Nanobody mutations against N-acetylglutamate synthase

The starting design is a 120-residue nanobody (VHH) modelled with all three CDR loops against N-acetylglutamate synthase from Eubacteriales. Every structure and outcome here is predicted, and none rests on a binding measurement.

Target sequence: MYVAYINERIVGCGAISSFWGKEDESILLTIFVLPELHGKGIGQEIIKTLEKDEYFIRAKRIEIPASITACEFYKKMGYDYKDGLIKVDDEGCFRLEKFKEII

Starting design: QVQLQESGGGLVQAGGSLRLSCAASGSDFYLLNVDWDRQAPGKQRELVATIDIYGLTRYADSVKGRFTISRDNAKNTVYLQMNSLKPEDTAVYYCNALIFDRHRGPEHYWGQGTQVTVSS

Here is the predicted structure of the unmutated complex.
């Protein structure tokens, strides 16, 4: 779990883990920013930090569940709809993913 | 200070149903992820169901198709609907929540537990 600060004030959090124990797939979870601080680039900094984590670096595919309002944000961060499907899952979330080149 | 309170436990005959509630109360918090665990006498605590901030759910194999976890964010409450109950579902059920406190950040909180007893 990563915690985001502005000065000494906690403003948000985020996590990354393996996707169901797979070593080459990971998932971003629990991405939260205080609602009154939305639109200030905090979510972008949280994602950038998670993308430096060993779980991100080792993975070929990274998945993220997203609310309808967050999809455009994650697309700007290089994520796109899972399997090219623009639809809401049974829990009311879109699923986005990013593929990494293996070098 | 945030507190979790479980309710809805009790005695029920096999094949019956119960609905458990886990209510978070306090100020300056957001309810993130919530898990239901259970512990039967002489056994280790086990995860039963989980729900995240977006409503993404997961279930233990032993309860799939019988239990449903859901959340009501307006009430800061998570529910576990338990259908087709079996004697082996007898346990103390605990809610465990990841709560974002504005001053402390994300922390785990546990309820006191609620007893579920399923008679044959």
């Amino acid at each position: 779990m990563y915690v985001a600060y502005i000065n000494e004030r906690i403003v948000g959090c985020g996590a990354i883990s393996s996707f169901w124990g797979k070593e080459d797939e990971s998932i971003l979870l629990t991405i939260f920013v205080l609602p009154e601080l939305h639109g200030k680039g905090i979510g972008q900094e949280i994602i950038k930090t998670l993308e430096k984590d060993e779980y991100f670096i080792r993975a070929k595919r990274i998945e993220i569940p997203a609310s309808i309002t967050a999809c455009e944000f994650y697309k700007k961060m290089g994520y796109d709809y899972k399997d090219g499907l623009i639809k809401v899952d049974d829990e009311g979330c879109f699923r986005l993913e990013k593929f990494k080149e293996i070098i | 200070q945030v507190q979790l309170q479980e309710s809805g436990g009790g005695l029920v005959q096999a094949g019956g149903s119960l609905r458990l509630s886990c209510a978070a109360s306090g100020s300056d918090f957001y309810l993130l992820n919530v898990d239901w665990d259970r512990q039967a006498p002489g056994k280790q605590r086990e995860l039963v169901a989980t729900i995240d901030i977006y409503g993404l759910t997961r279930y233990a194999d032993s309860v799939k198709g019988r239990f449903t976890i859901s959340r009501d964010n307006a009430k800061n409450t998570v529910y576990l609907q338990m259908n087709s109950l079996k004697p082996e579902d007898t346990a103390v059920y605990y809610c465990n929540a990841l709560i974002f406190d504005r001053h402390r950040g994300p922390e785990h909180y546990w309820g006191q537990g609620t007893q579920v007893t399923v008679s044959s």

Numbering runs sequentially along each chain, without an antibody scheme. In CDR1, Y30 rests against target F32, L34 and P35, L32 meets target T30 and F32, and N33 hydrogen-bonds to target T30. In CDR2, Y54 hydrogen-bonds to the backbone of target I31 and lies against target P65, S67 and C93, while L56 touches target E91 and R95, and R58 leans on target W20. In CDR3, F100 covers target I10, G12, C13, F32 and L34, and P106 sits on target M1, V3 and C13. Binder R102 contacts target L34 and forms a salt bridge with target E36, close to the like charge of target R9.

Round 1. Mutations L56F in CDR2 and F100W in CDR3 make the modelled interaction much weaker than the start. Binder L56 had touched target E91 and R95, and F100 had covered the hydrophobic patch around target G12, but the variant cannot be placed reliably. Both side chains grow, so crowding is plausible, though neither can be blamed alone. The start remains the running best.

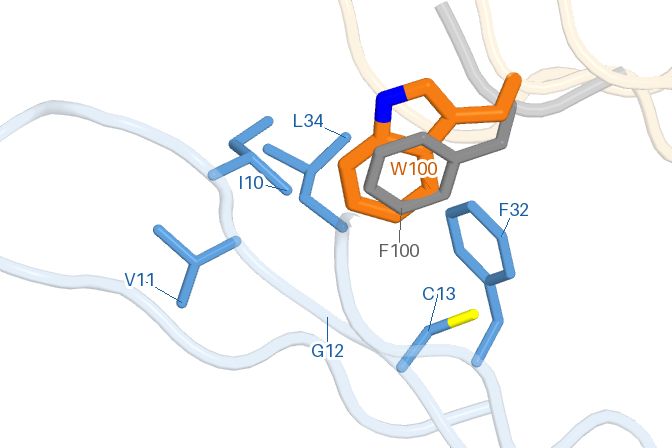
Binder F100W beside target I10, V11, G12, C13, F32 and L34, with the old side chain gray, the new one orange and target residues blue. The close-ups each come from a single predicted structure, whose polar contacts are dashed; only those that persist from model to model count as bonds in the text.

Round 2. With Y30R in CDR1, the modelled interaction gets weaker, and the mutation is dropped. The tyrosine had rested on target F32, L34 and P35; the arginine variant has no dependable placement. A flexible, charged chain probably suits this nonpolar loop less well than a flat ring.

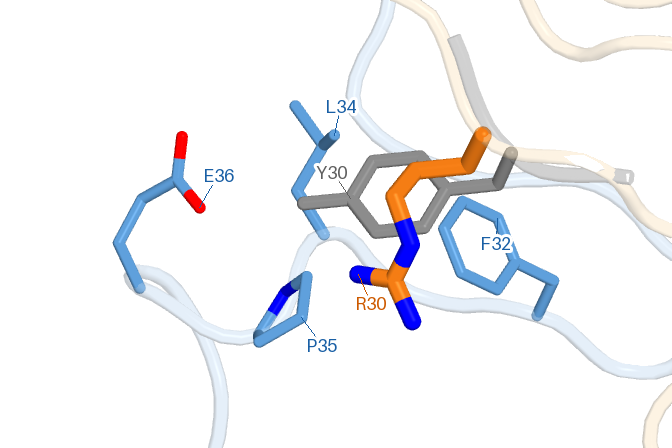
Binder Y30R with target F32, L34, P35 and E36.

Round 3. Pairing F100I with G105F in CDR3 weakens the modelled interaction sharply, so neither is kept. The pair removes the ring from the patch around target G12 and adds one where glycine had only grazed target I10. Lost aromatic packing or an altered loop shape could be responsible, but the variant's position is too uncertain to tell.

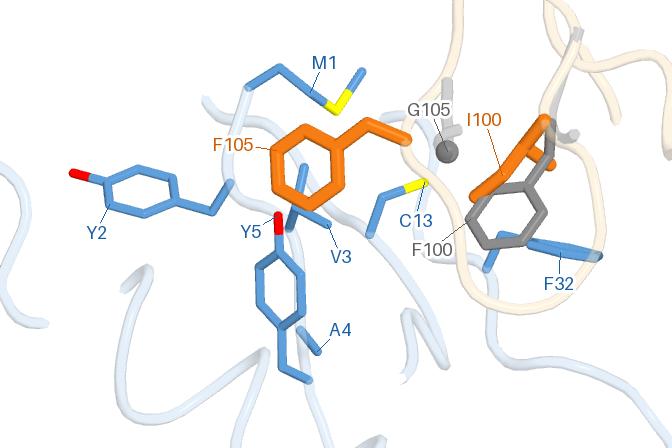
Binder F100I and G105F, laid onto the earlier design's pose, with target M1, Y2, V3, A4, Y5, C13 and F32.

Round 4. R104Y in CDR3 leaves the modelled interaction about the same. Arginine and tyrosine each only brush target I10, which suggests that this position is too peripheral for a ring to add useful packing. The running best keeps R104.

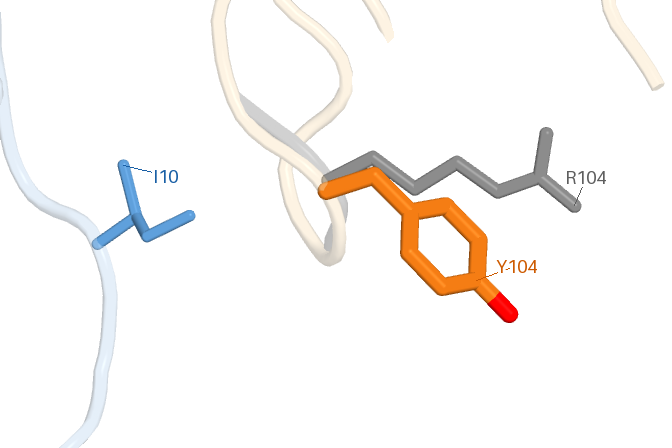
Binder R104Y with target I10.

Round 5. I53S in CDR2 and G105I in CDR3 together give a weaker modelled interaction and are set aside. Binder I53 had made only glancing contact with target T30 and I31, as had G105 with target I10, and no trustworthy arrangement emerges for the variant. Such light contacts do not explain the loss; an effect on loop shape is possible.

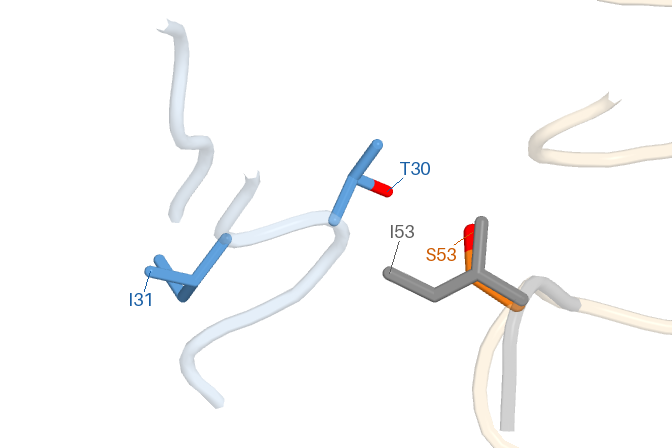
Binder I53S, laid onto the earlier design's pose, with target T30 and I31.

Round 6. After D52W in CDR2, the modelled interaction gets stronger. The aspartate had no persistent partner, whereas tryptophan lies against target W20 and L29. Its broad ring likely reaches hydrophobic surface that a short, charged side chain leaves unused. Binder L56 also gains contact with target W20, while binder P106 loses target M1. This variant becomes the running best.

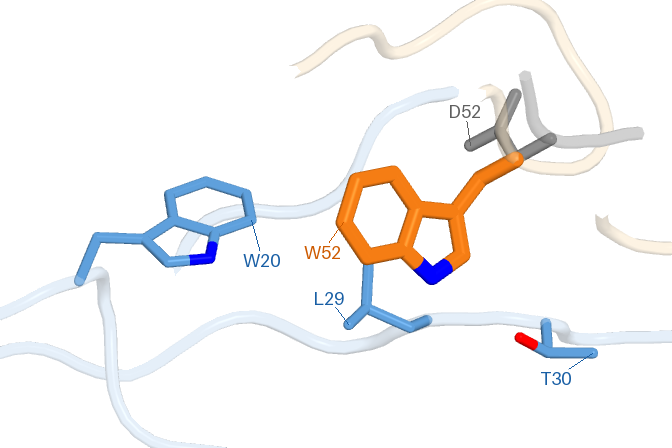
Binder D52W with target W20, L29 and T30.

Round 7. Adding I51T in CDR2 and G105A in CDR3 makes the modelled interaction far weaker, and both are discarded. Binder I51 had no lasting target contact and G105 had only skimmed target I10, so contacts offer little explanation, and the new pose is unreliable. The isoleucine may support the nanobody's fold, or the glycine may allow a turn that even alanine strains.

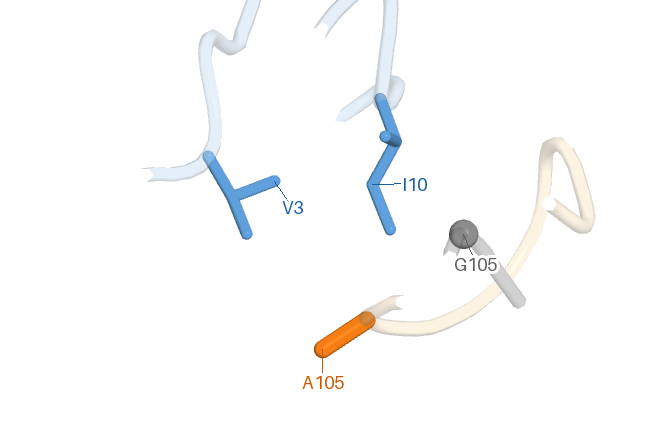
Binder G105A with target V3 and I10.

Round 8. The charge reversal R102E in CDR3 leaves the modelled interaction essentially unchanged. Arginine had paired with target E36 while sitting near the positive target R9. Glutamate touches target L34 but brings its negative charge close to E36. Each residue seems to carry a benefit and a penalty between these opposite charges. R102 stays.

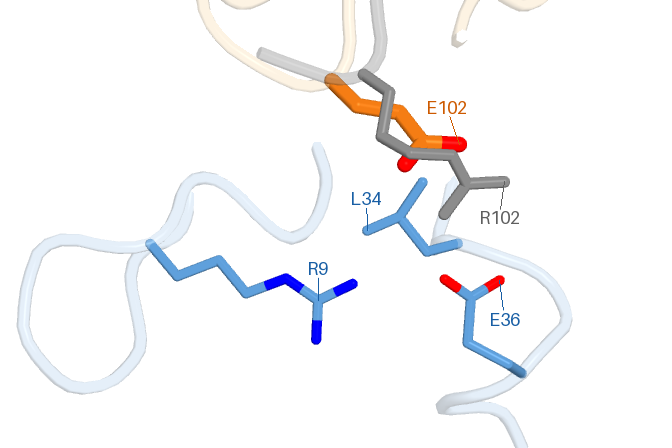
Binder R102E with target R9, L34 and E36.

Round 9. With L56I in CDR2 and F100L in CDR3, the modelled interaction weakens greatly. In the running best, L56 contacts target W20 and P65, and F100 spans target I10, G12, C13, F32 and L34; the variant finds no convincing position. Both replacements are still hydrophobic, which suggests that shape matters at one or both sites. Neither is carried forward.

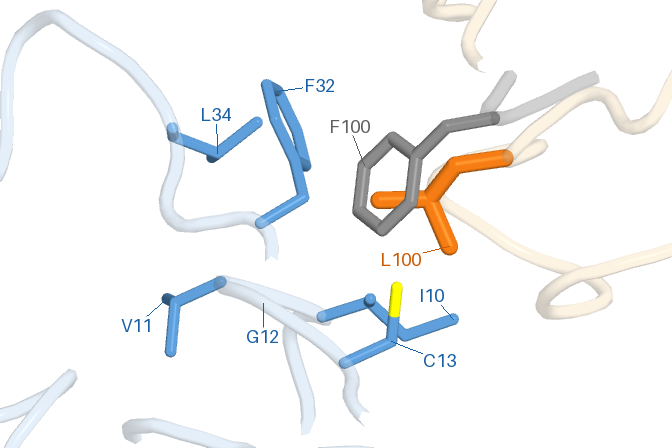
Binder F100L with target I10, V11, G12, C13, F32 and L34.

Round 10. R104L in CDR3 makes no appreciable difference to the modelled interaction and is not adopted. Leucine scarcely reaches target I10, just like arginine and tyrosine before it. Charged, aromatic and aliphatic side chains thus fare alike, as expected at the rim of an interface.

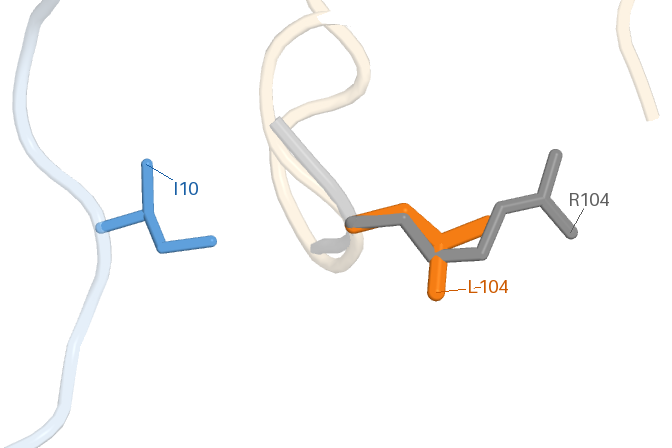
Binder R104L with target I10.

Round 11. Y54N and L56M, both in CDR2, strengthen the modelled interaction. Binder Y54 had by now rested only on target S67; asparagine instead hydrogen-bonds to the backbone of target P65. Methionine contacts target P65 and C93, where leucine had met W20 and P65. Target E91 also gains a backbone-to-backbone hydrogen bond with binder T57, plus packing and a salt bridge with binder R58. A smaller residue at 54 and an unbranched one at 56 may let the loop settle closer, although their shares cannot be separated. Both join W52 in the running best.

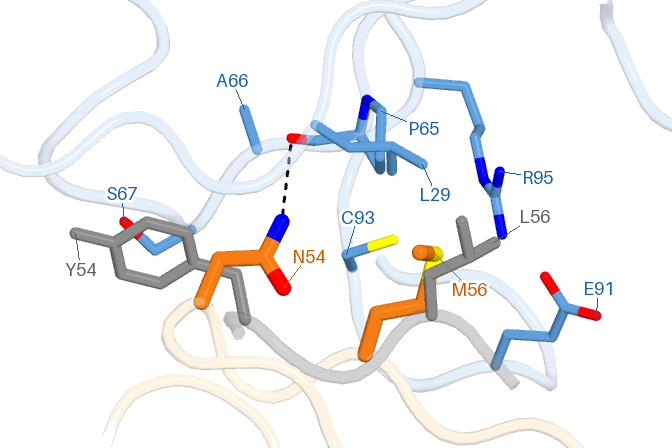
Binder L56M and Y54N with target L29, P65, A66, S67, E91, C93 and R95.

Round 12. Combining N33S in CDR1 with P106V in CDR3 yields a weaker modelled interaction. Serine loses the asparagine's hydrogen bond to target T30, perhaps because it is too short. Proline touches target M1, V3 and C13 in the current model, and valine gives up V3. New contacts from binder L32, F100 and R102 to target C13, V11 and L34, respectively, apparently fail to compensate. The running best stands.

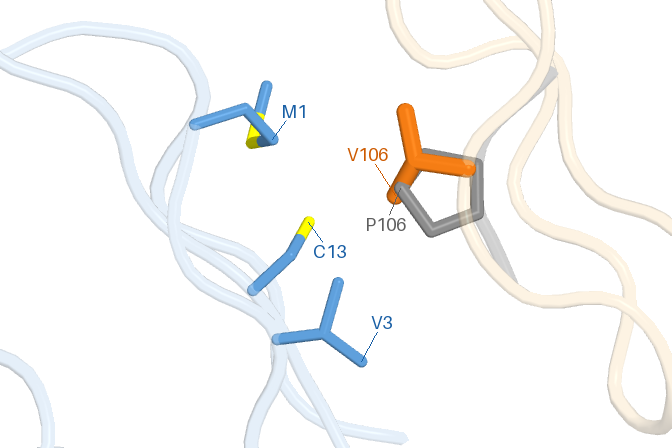
Binder P106V with target M1, V3 and C13.

Round 13. When CDR1 takes Y30F and N33D, the modelled interaction grows stronger. Phenylalanine keeps the tyrosine's contacts with target F32, L34 and P35, so the hydroxyl looks dispensable. Aspartate, similar in size to asparagine, preserves the hydrogen bond to target T30 and also presses against that residue, while binder P106 loses target M1. A snugger fit at T30 may contribute, but neither mutation is tested alone. Both enter the running best.

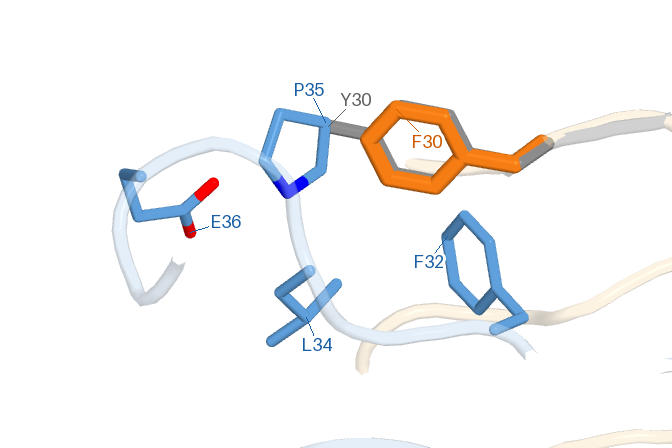
Binder Y30F with target F32, L34, P35 and E36.

Round 14. L32V in CDR1 and L98M in CDR3 weaken the modelled interaction and are not retained. Binder L32 had lain against target T30 and F32; the shorter valine hardly reaches T30, and binder I53 also loses contact with target F32. Methionine at 98 settles onto target M1 and T30, which leucine had only grazed. The packing lost around target F32 plausibly outweighs that gain.

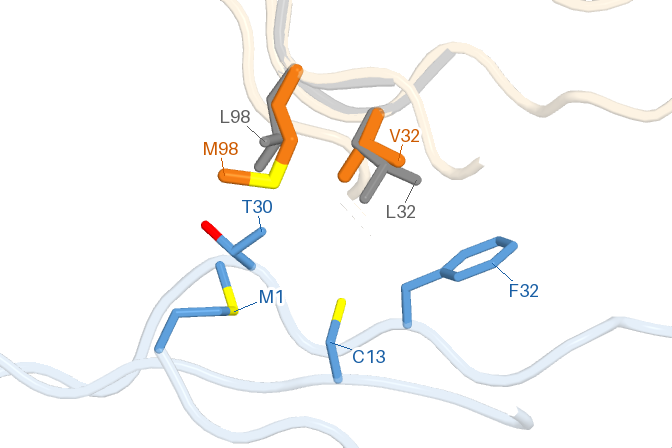
Binder L32V and L98M with target M1, C13, T30 and F32.

Round 15. With D33Y in CDR1 and F100W in CDR3, the modelled interaction gets much weaker. Tyrosine forfeits the hydrogen bond to target T30 and makes only faint contact there. Tryptophan keeps the phenylalanine's partners and adds target V11, but binder F30 loses target L34 and binder P106 loses target C13. The larger rings may hold their neighbours off the surface. Both mutations are dropped.

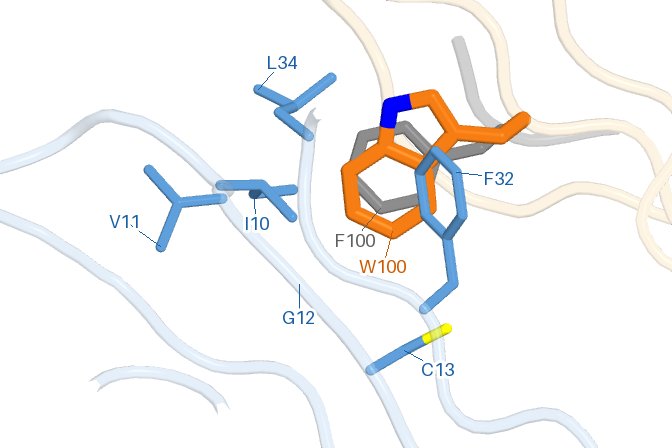
Binder F100W with target I10, V11, G12, C13, F32 and L34.

Round 16. On its own, R58M in CDR2 leaves the modelled interaction far weaker. Methionine still leans on target W20, but the arginine's packing and salt bridge with target E91 disappear. This isolated change points to the pairing with E91 as an important anchor that a neutral chain cannot supply. R58 is kept.

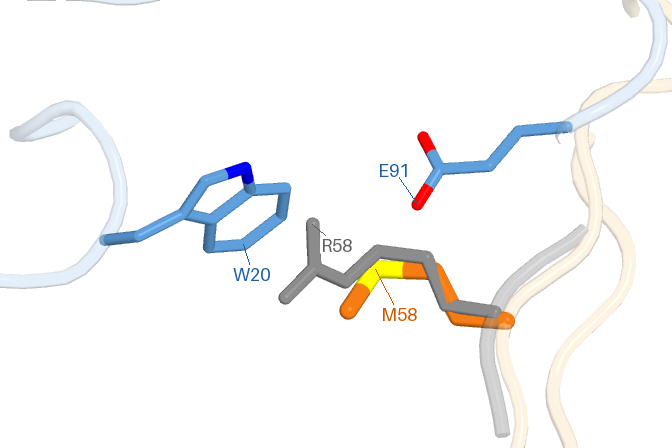
Binder R58M with target W20 and E91.

Round 17. R58G in CDR2 and F100H in CDR3 bring a large weakening of the modelled interaction. Glycine removes the side chain that had engaged target W20 and E91, and histidine offers a smaller, more polar ring to the patch around target G12. Either could be costly, but the variant's placement is too doubtful to read contacts from. The running best is unchanged.

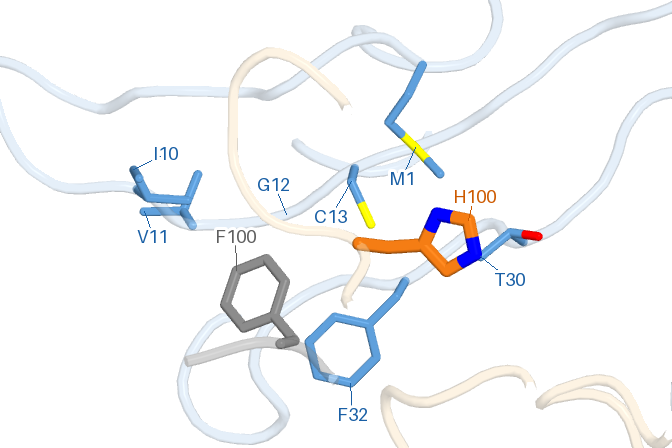
Binder F100H, laid onto the earlier design's pose, with target M1, I10, V11, G12, C13, T30 and F32.

The overall best design comes from round 13 and carries Y30F, N33D, D52W, Y54N and L56M. Its interface is predicted with confidence, and its modelled interaction is much stronger than that of the start.

Final design: QVQLQESGGGLVQAGGSLRLSCAASGSDFFLLDVDWDRQAPGKQRELVATIWINGMTRYADSVKGRFTISRDNAKNTVYLQMNSLKPEDTAVYYCNALIFDRHRGPEHYWGQGTQVTVSS

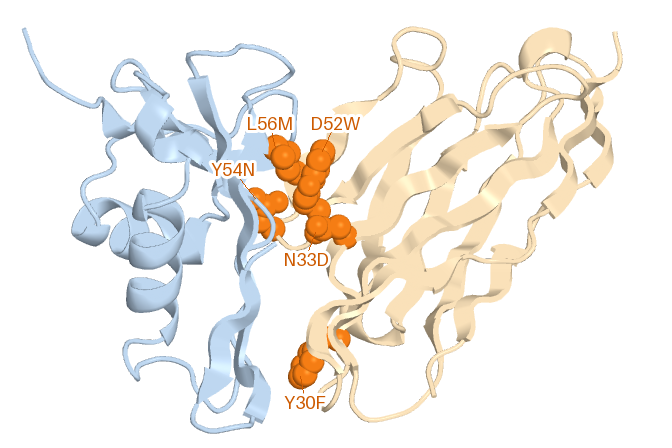
The whole final complex, with the target pale blue, the binder pale orange and side chains that differ from the start as orange spheres.

Against this target, the predictions favor aromatic rings on the hydrophobic patches: binder F100 over target I10, G12, C13, F32 and L34, binder F30 on target F32, L34 and P35, and binder W52 on target W20 and L29. Only W52 is a gain traced to a single mutation. Nonpolar side chains fill in around them, with binder L32 and I53 on target F32, binder M56 on target P65 and C93, and binder P106 on target V3 and C13.

The predictions also favor well-placed polar anchors. The clearest is a positive charge at binder 58 facing target E91, beside the backbone hydrogen bond from binder T57. Compact hydrogen-bonding residues appear to suit binder 33, facing target T30, and binder 54, facing the backbone of target P65. Binder positions 102 and 104 tolerate the replacements tried.

The models argue against putting arginine at binder 30 or removing it from 58. They also suggest keeping binder F100 and G105 and not shortening L32: every variant that changes these has a weaker predicted interaction, although each also carries a second mutation.